# Fitting a minibinder to a charged face of a nucleotidyl transferase domain

A surface crowded with arginines and carboxylates is already well served by water, so a binder must repay every charge it buries while covering the scattered nonpolar patches. That was the problem at this site on a polymerase nucleotidyl transferase domain-containing protein.

Target sequence: MAAPVKNLTKDALSKVVTKIVEHFQPEKIILFGSHAWGEPTTYSDVDILVVMDVEGSLIRKEAEISRIARPKLVPMDIIVRTPEQIHYRLKIGDPFIQRIIREGEVLYERRVKEWVAKAEGDY

Starting minibinder, 88 residues: MEYTIETEFLEGLVLLVTVDADKPIKLSRPIKMFDEETGFEINLKKYPDNPHRLYVLVFADPDDDDEESRKEAKKVALKVIEKFMKSQ

The two are predicted to dock like this:
Amino acid sequence: MAAPVKNLTKDALSKVVTKIVEHFQPEKIILFGSHAWGEPTTYSDVDILVVMDVEGSLIRKEAEISRIARPKLVPMDIIVRTPEQIHYRLKIGDPFIQRIIREGEVLYERRVKEWVAKAEGDY
Amino acid sequence: MEYTIETEFLEGLVLLVTVDADKPIKLSRPIKMFDEETGFEINLKKYPDNPHRLYVLVFADPDDDDEESRKEAKKVALKVIEKFMKSQ
């Protein structure tokens, strides 16, 4: 019975990632919690960290992303952090953020094509 | 415990309620539920950097944005908050 939750979650997860990337262009999306760490149950939440620049309230951004991307039938928790907040939390040894960064599964990471294409000017 | 509440409707008829308490709030995991009467999804979470704050998101139906729906979203949020804060 546990296997059906994994399969459903994977399809929903792919759709969520696509919607978030299309609407918000985040730097990174990381799966964490029981689904990333290999111990999901049939009612386990899917936990997603969205790393992106935010001007203003993180909570308002979280609500915006959740309205657009959360599926109705999948228990999913979406949290938003800026790259600067991730850096700060790692610096002070926050064990929650450390585990997400060390052990989470990167579902999406923005490519840095412009930096790779040239060092100082146009190609 | 004593607390104050601020409400704000966000785009897509999402009600944000911020709760400020005079003591640290105990919440080990986000709480997710659906109100049986309205079907509204309710998420209750702690602030990341403030143990005295929590927020509640109520997802109402954006296709039914009217005064009654907004009133119902607030009623649902306050009911959930009152019950949760009594458990503290």
């Amino acid at each position: 019975m546990a296997a059906p939750v994994k399969n459903l979650t994977k399809d929903a997860l792919s759709k969520v990632v696509t919607k978030i990337v299309e609407h918000f262009q985040p730097e990174k999306i990381i799966l964490f919690g029981s689904h990333a760490w290999g111990e999901p149950t049939t009612y386990s939440d899917v936990d997603i960290l969205v790393v992106m620049d935010v001007e203003g309230s993180l909570i308002r951004k979280e609500a915006e992303i959740s309205r657009i991307a959360r599926p109705k039938l999948v228990p999913m928790d979406i949290i938003v952090r800026t790259p600067e907040q991730i850096h700060y939390r790692l610096k002070i040894g926050d064990p929650f953020i450390q585990r997400i960064i060390r052990e989470g599964e990167v579902l999406y990471e923005r490519r840095v094509k412009e930096w790779v294409a040239k060092a100082e000017g146009d190609y | 415990m004593e607390y104050t509440i601020e409400t704000e409707f966000l785009e897509g008829l999402v009600l944000l309620v911020t709760v400020d308490a005079d003591k640290p709030i105990k919440l080990s995991r986000p709480i997710k539920m659906f109100d049986e009467e309205t079907g509204f999804e309710i998420n209750l979470k702690k602030y990341p950097d403030n143990p005295h704050r929590l927020y509640v998101l109520v997802f109402a139906d954006p296709d039914d944005d009217d005064e009654e729906s907004r009133k119902e979203a607030k009623k649902v949020a306050l009911k959930v908050i009152e019950k949760f804060m009594k458990s503290q």

All structures and outcomes were computed predictions, with nothing measured at the bench. Each step mutated the baseline, meaning the best design so far, and mutations always refer to the binder.

## Step 1: p.Glu8Leu+p.Arg29Lys+p.Tyr47Phe

With p.Glu8Leu+p.Arg29Lys+p.Tyr47Phe, the binder was expected to bind less tightly than the start. Binder Glu8 had formed a salt bridge with target Arg60, which leucine only grazed. Binder position 29 made no lasting contact, and Phe47 lay against target Ile59 as tyrosine had, leaving the lost charge pair as the likeliest cause.

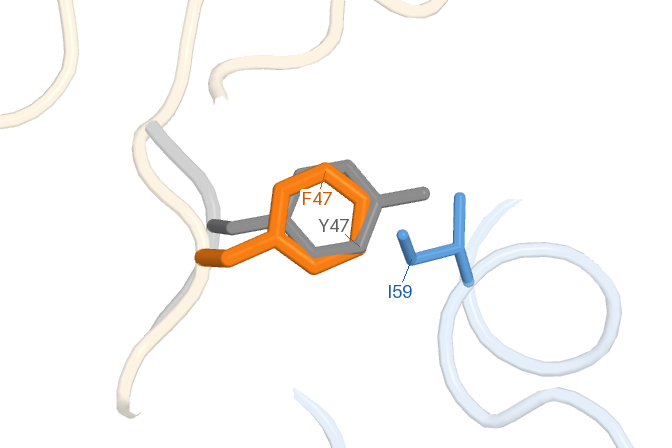
Close-up of p.Tyr47Phe, with the old side chain gray, the new one orange and target Ile59 blue. The close-ups each come from a single predicted structure, whose polar contacts are dashed; the description keeps to bonds found in a majority of the models.

## Step 2: p.Glu8Ser+p.Pro48Tyr+p.Tyr55Met+p.Ala60Gln

Incorporating p.Glu8Ser+p.Pro48Tyr+p.Tyr55Met+p.Ala60Gln was predicted to reduce affinity sharply. The binder could not be placed reliably, so its new contacts were unknown. It had given up both the carboxylate facing target Arg60 and the tyrosine that covered target Ile59 and hydrogen-bonded to Glu62.

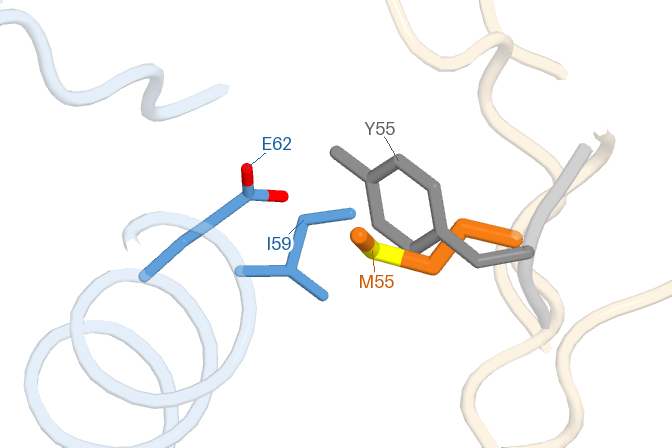
p.Tyr55Met laid onto the baseline pose, with target Ile59 and Glu62.

## Step 3: p.Asn43Glu+p.Asp49Tyr+p.Leu57Lys+p.Phe59Ile

According to the prediction, the p.Asn43Glu+p.Asp49Tyr+p.Leu57Lys+p.Phe59Ile variant bound far worse than the baseline. No trustworthy complex emerged. Binder Asp49 had paired with target Arg89, while binder Leu57 and Phe59 had covered target Ala63, Ser66 and Arg67. Putting a charged lysine against alanine's methyl group was one plausible cost.

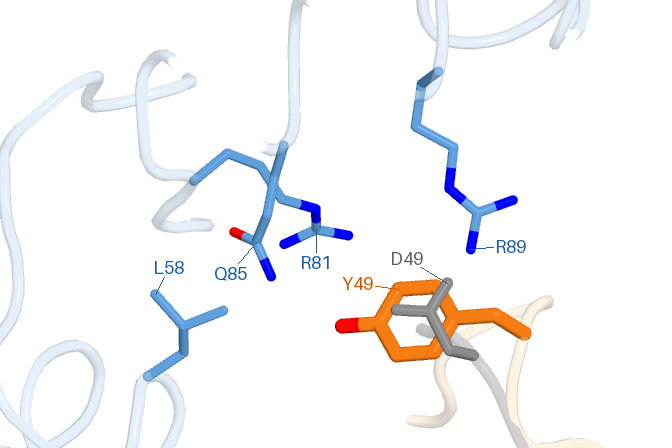
p.Asp49Tyr laid onto the baseline pose, with target Leu58, Arg81, Gln85 and Arg89.

## Step 4: p.Glu8Val+p.Asn43Arg+p.Phe59Tyr

Applied to this binder, p.Glu8Val+p.Asn43Arg+p.Phe59Tyr was predicted to be detrimental. Binder Arg43 gained salt bridges to target Asp45 and Asp77 but approached the like-charged target Arg70. Meanwhile, binder Val8 could not pair with target Arg60, and packing loosened at binder positions 57 and 59. Those costs apparently outweighed the new bridges.

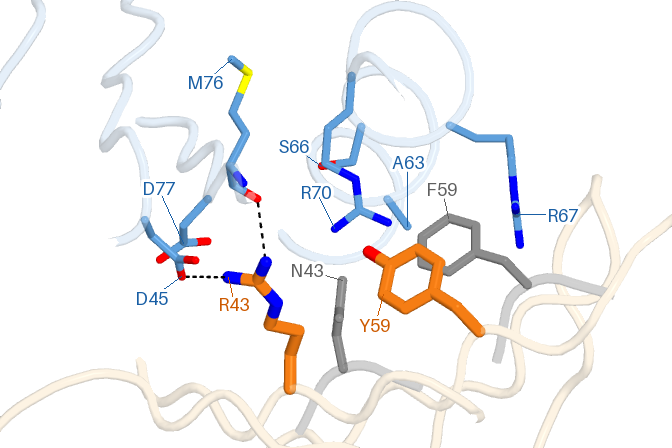
p.Phe59Tyr and p.Asn43Arg, with target residues including Asp45, Ser66, Arg70 and Asp77.

## Step 5: p.Gly12Gln+p.Lys32His+p.Phe59Asp

In the model, p.Gly12Gln+p.Lys32His+p.Phe59Asp appeared severely detrimental to binding, and the docking was uncertain. Binder Gly12 and Phe59 had held target Arg67 by backbone and ring respectively, and binder Lys32 had paired with target Asp45. Aspartate is a poor substitute for an aromatic face, though any of the three mutations could have contributed.

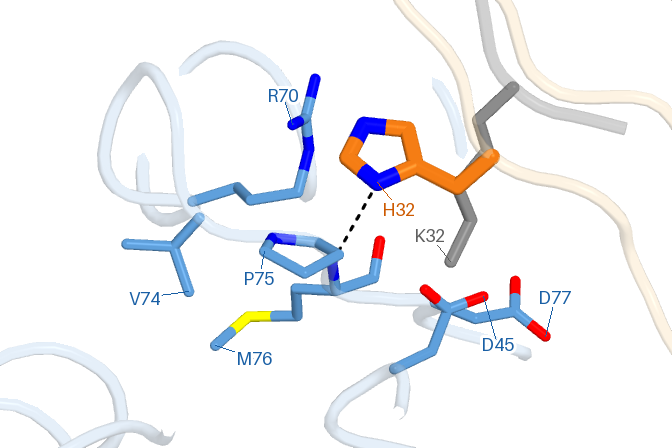
p.Lys32His, with target residues including Asp45, Pro75 and Asp77.

## Step 6: p.Pro30His+p.Tyr55Val+p.Phe59Tyr

With p.Pro30His+p.Tyr55Val+p.Phe59Tyr, binding was expected to be much weaker, and no dependable arrangement was found. The tyrosine at binder position 59 had still allowed docking in step 4. Suspicion therefore fell on losing binder Pro30, which had only brushed target Asp77, or the Tyr55 ring over target Ile59.

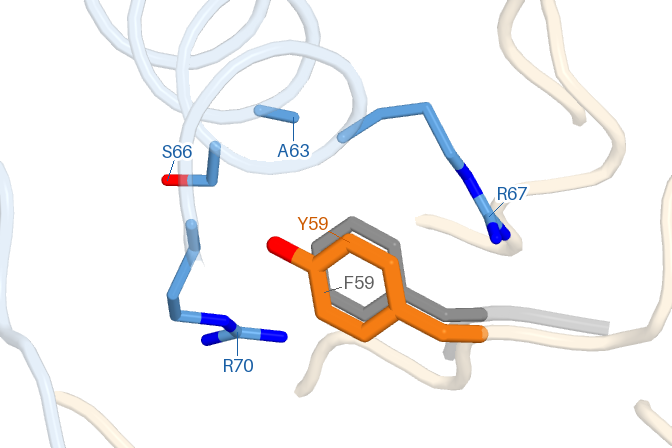
p.Phe59Tyr, with target Ala63, Ser66, Arg67 and Arg70.

## Step 7: p.Glu41Gln+p.Tyr55Phe

Incorporating p.Glu41Gln+p.Tyr55Phe was predicted to boost affinity greatly, and both mutations entered the baseline. On the binder's fourth strand, Gln41 traded a salt bridge with target Arg70 for a hydrogen bond and also bonded to the backbone of target Met76. An amide can donate hydrogen bonds where a carboxylate cannot, which may have suited this target loop. Binder Phe55 kept target Ile59 but released Glu62, and binder Asp49 lost its bridge to target Arg89. Neither mutation was tested alone.

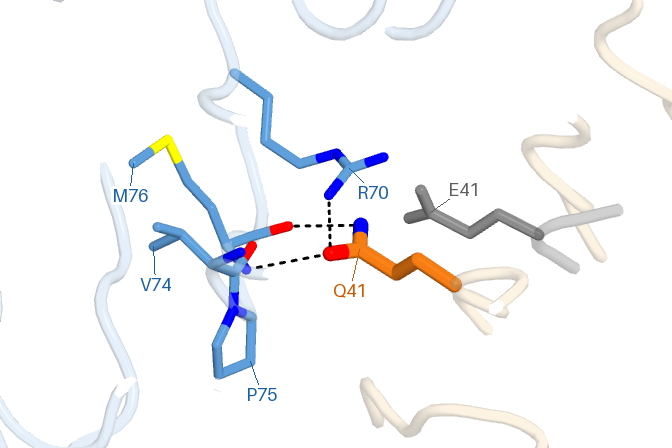
p.Glu41Gln, with target Arg70, Val74, Pro75 and Met76.

## Step 8: p.Lys32His+p.Phe55Tyr

According to the prediction, the p.Lys32His+p.Phe55Tyr variant bound about as well as the baseline, which was retained. Binder His32 hydrogen-bonded to target Asp45 in place of lysine's salt bridge to target Asp47, while the restored hydroxyl regained target Glu62. The binder shifted and lost hydrogen bonds to target Met76 and Asp77, so gains and losses may have cancelled.

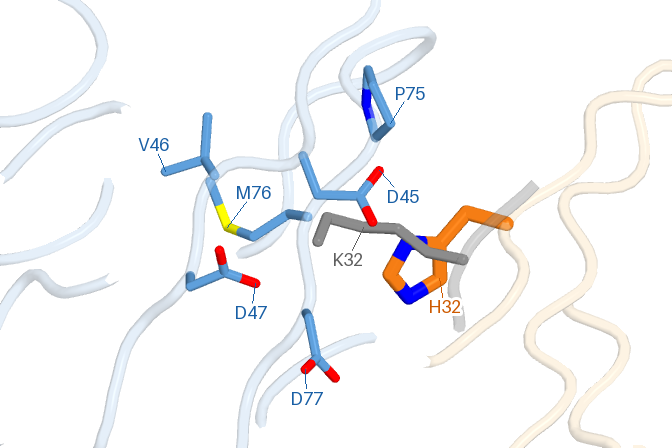
p.Lys32His, with target residues including Asp45, Asp47 and Asp77.

## Step 9: p.Lys32Phe+p.Asn43Glu+p.Tyr47Asp

Applied to the baseline, p.Lys32Phe+p.Asn43Glu+p.Tyr47Asp was predicted to benefit binding and was carried forward. Binder Phe32 gave up lysine's salt bridge but preserved its packing along target Pro75 to Asp77, and binder Glu43 paired with target Arg70. Binder Asp47 abandoned all of tyrosine's contacts, while binder Leu10 gained target Arg60. These mixed changes did not clearly explain the gain.

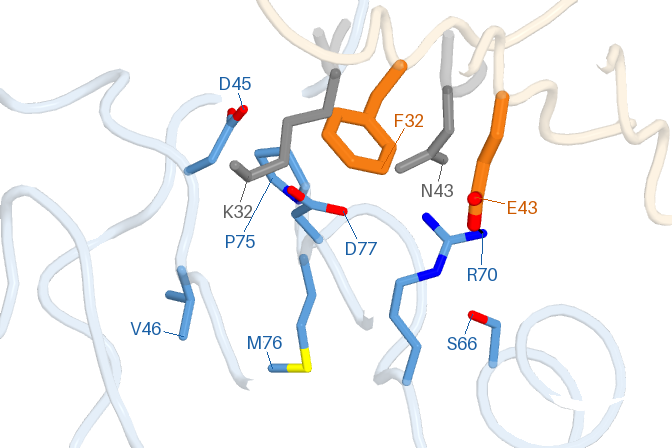
p.Lys32Phe and p.Asn43Glu, with target residues including Arg70, Pro75 and Asp77.

## Step 10: p.Glu8Asp+p.Gly12Lys+p.Phe59Ile

The combination p.Glu8Asp+p.Gly12Lys+p.Phe59Ile appeared strongly detrimental to computed binding. Binder Asp8 kept the bridge to target Arg60, but binder positions 12 and 60 lost their backbone hydrogen bonds to target Arg67, and the new isoleucine missed target Ser66. Glycine's conformational freedom and phenylalanine's flat ring may both have helped seat Arg67.

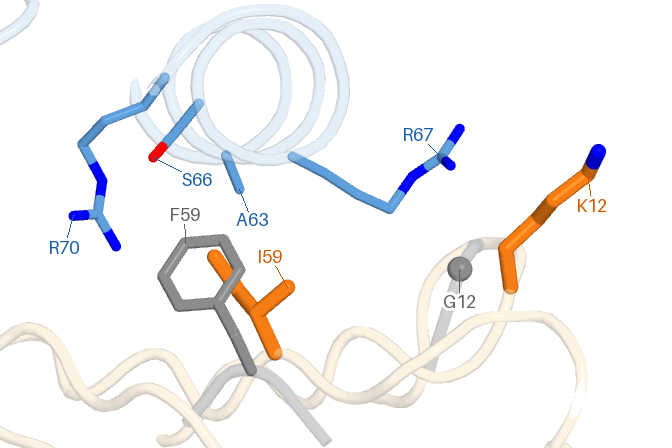
p.Phe59Ile and p.Gly12Lys, with target Ala63, Ser66, Arg67 and Arg70.

## Step 11: p.Glu8Asp+p.Arg29Tyr+p.Lys45Glu+p.Phe59His

With p.Glu8Asp+p.Arg29Tyr+p.Lys45Glu+p.Phe59His, the binder was expected to bind far less tightly. Binder Tyr29 met target Phe96 instead of bridging target Asp45 and Asp47. Binder Glu45 found target Arg81 but sat near target Glu62, lysine's former partner and now a like charge. The pose shifted and several contacts with target Arg67 disappeared, consistent with disrupted charge matching.

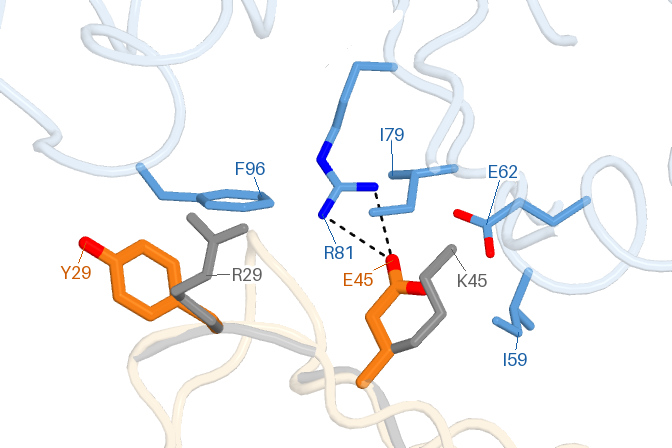
p.Lys45Glu and p.Arg29Tyr near target Glu62, Arg81 and Phe96, with the old binder laid onto the new pose.

## Step 12: p.Phe32Lys+p.Gln41Tyr+p.Glu43Gln+p.Phe55Tyr

Incorporating p.Phe32Lys+p.Gln41Tyr+p.Glu43Gln+p.Phe55Tyr was predicted to raise affinity, making this the baseline. Binder Lys32 added bridges to target Asp45 and Asp47. Binder Tyr41 gave up glutamine's bond to target Leu73, lay against target Arg70 and Pro75, and hydrogen-bonded to the Met76 backbone. Binder Gln43 left target Arg70 for Asp77. Fuller engagement of this target loop plausibly outweighed losing two backbone bonds to target Arg67, partly replaced by one from binder Glu11.

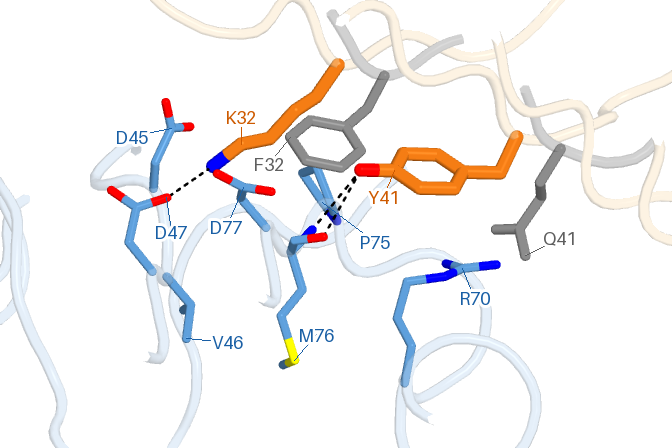
p.Phe32Lys and p.Gln41Tyr, with target residues including Asp45, Asp47, Arg70 and Pro75.

## Step 13: p.Glu11Arg+p.Glu36Ile

According to the prediction, p.Glu11Arg+p.Glu36Ile left binding about the same, and it was not kept. Binder Arg11 largely let go of target Arg67, but the backbones of binder Gly12 and Ala60 took over, suggesting interchangeable ways to hold it. Binder position 36 stayed out of the interface.

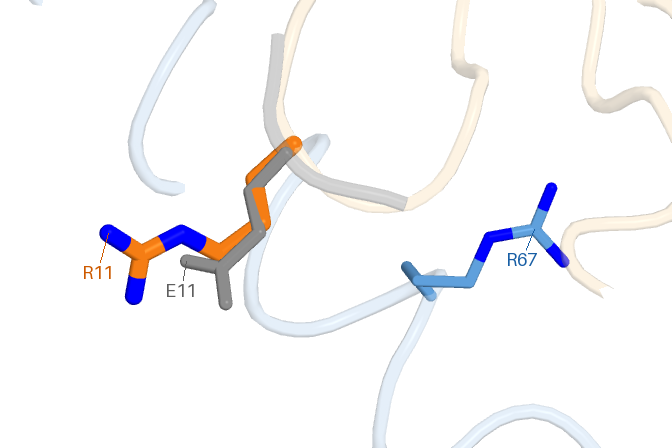
p.Glu11Arg, with target Arg67.

## Step 14: p.Leu10Phe+p.Leu16Phe+p.Lys32Arg+p.Tyr41Met

Applied to this binder, p.Leu10Phe+p.Leu16Phe+p.Lys32Arg+p.Tyr41Met was predicted to be highly detrimental, leaving the binding mode unresolved. Both binder leucines had rested against target Arg60, where larger rings may not have fitted. Methionine also lacked the hydroxyl that tyrosine had offered the backbone of target Met76.

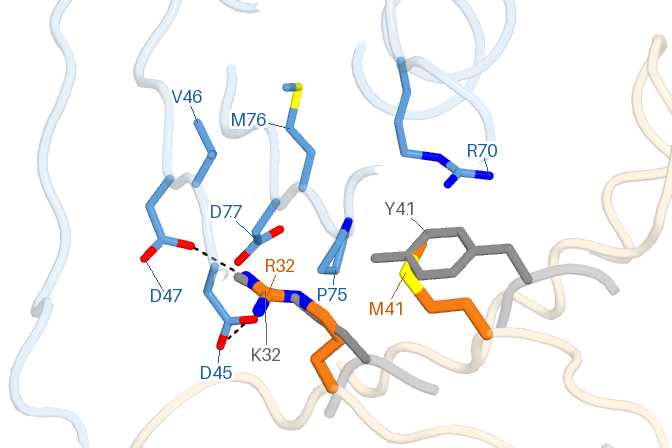
p.Lys32Arg and p.Tyr41Met, with target residues including Asp45, Arg70 and Met76.

## Step 15: p.Lys32Ser+p.Met85Phe

The pair p.Lys32Ser+p.Met85Phe appeared inconsequential for predicted binding, so the baseline stood. Binder Ser32 replaced two salt bridges and lysine's packing with a hydrogen bond to target Asp45, and binder position 85 had no stable target contact. The lysine evidently mattered less than its contacts suggested.

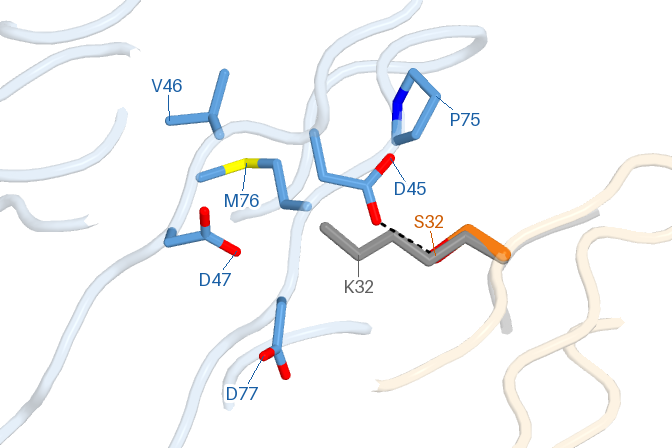
p.Lys32Ser, with target residues including Asp45, Asp47 and Asp77.

## Step 16: p.Lys32Phe+p.Glu36Lys+p.Tyr41Phe+p.Lys74Ile

With p.Lys32Phe+p.Glu36Lys+p.Tyr41Phe+p.Lys74Ile, the binder was expected to bind about as tightly, and the baseline was unchanged. Both new rings lay against target Pro75, and binder Phe41 reached target Leu73 while losing the Met76 hydrogen bond. Packing may have sufficed, helped by a new bridge from binder Arg29 to target Asp47. Binder positions 36 and 74 remained off the interface.

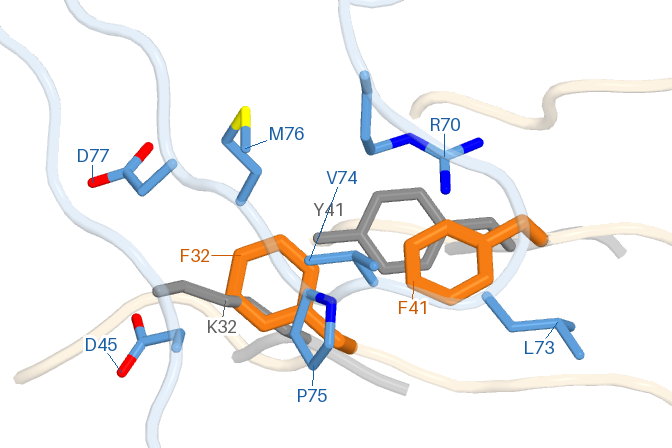
p.Lys32Phe and p.Tyr41Phe, with target residues including Arg70, Leu73 and Pro75.

## Step 17: p.Leu16Gln+p.Lys32Trp

Incorporating p.Leu16Gln+p.Lys32Trp was predicted to cut affinity drastically, with no credible docking. Binder Leu16 had covered target Ile59 and Arg60, packing for which a polar amide seemed ill suited. Binder position 32 had accepted varied side chains, pointing toward the leucine's loss, although tryptophan might simply have been too large.

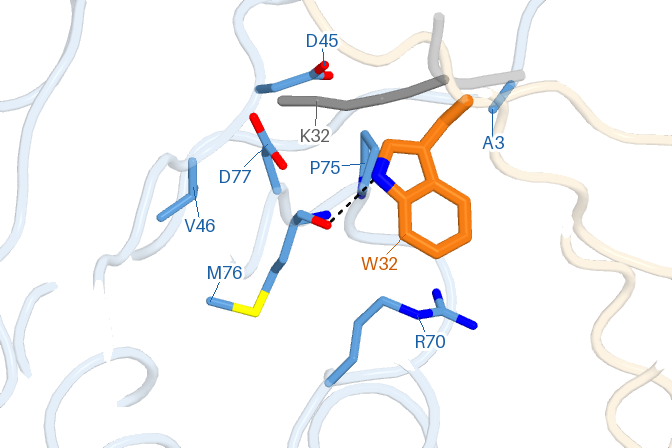
p.Lys32Trp, with target residues including Asp45, Pro75 and Asp77.

## Step 18: p.Glu11Ser+p.Val14Leu+p.Lys32Arg

According to the prediction, the p.Glu11Ser+p.Val14Leu+p.Lys32Arg variant bound worse than the baseline. Binder Ser11 lost its backbone bond to target Arg67, while the larger binder Leu14 touched that arginine and target Ala63. Binder Arg32 bridged target Asp47 but no longer Asp45. Unlike in step 13, no replacement bonds to target Arg67 appeared, which may have contributed.

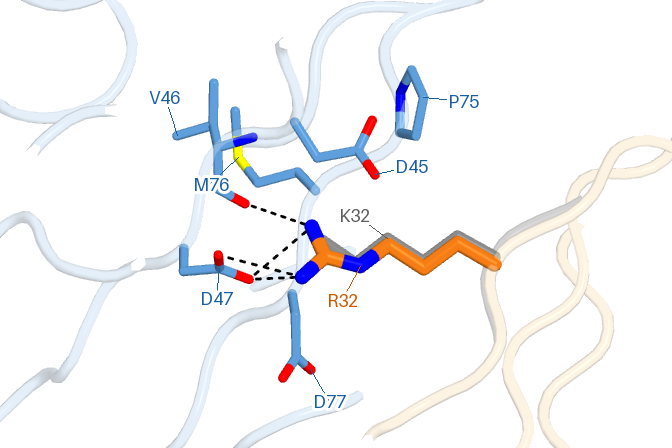
p.Lys32Arg, with target residues including Asp45, Val46 and Asp47.

## The final design: p.Glu41Tyr+p.Asn43Gln+p.Tyr47Asp

The step 12 design was the best overall and was predicted to bind far better than the start.

Final sequence: MEYTIETEFLEGLVLLVTVDADKPIKLSRPIKMFDEETGFYIQLKKDPDNPHRLYVLVFADPDDDDEESRKEAKKVALKVIEKFMKSQ

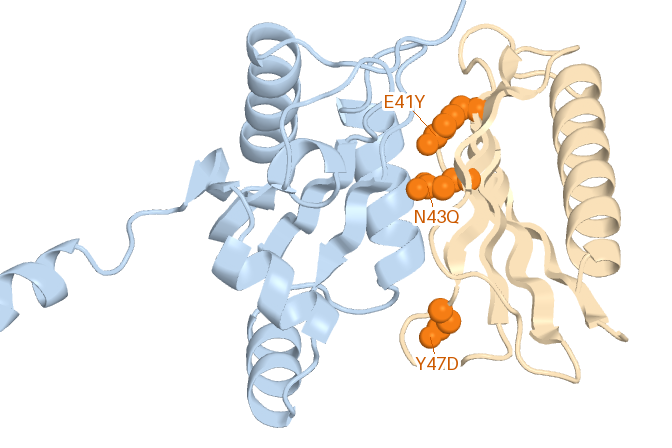
The final complex, with the target pale blue, the binder pale orange and side chains differing from the start as orange spheres.

## What this target wants from a binder

Against the target helix spanning Ile59 to Arg67, the predictions favored a largely nonpolar sheet face: binder Leu10, Val14, Leu16, Leu57 and Phe59, with tyrosine or phenylalanine at 55. Around it they favored complementary charges, with binder Glu8 facing target Arg60 and binder Lys45 facing target Glu62, plus backbone hydrogen bonding to target Arg67.

At the target's Arg70 to Asp77 stretch, they favored a neutral amide or aromatic ring at binder position 41 and a polar partner at 43. Binder position 32 was permissive, accepting lysine, histidine, phenylalanine or serine, although variants with arginine or tryptophan fell behind.

Because mutations always came in groups, the cautions remain inferences. The predictions argued against removing the binder's acid at 8, reversing its charge at 45, dropping the ring at 55, or replacing its Gly12, Leu16 or Phe59.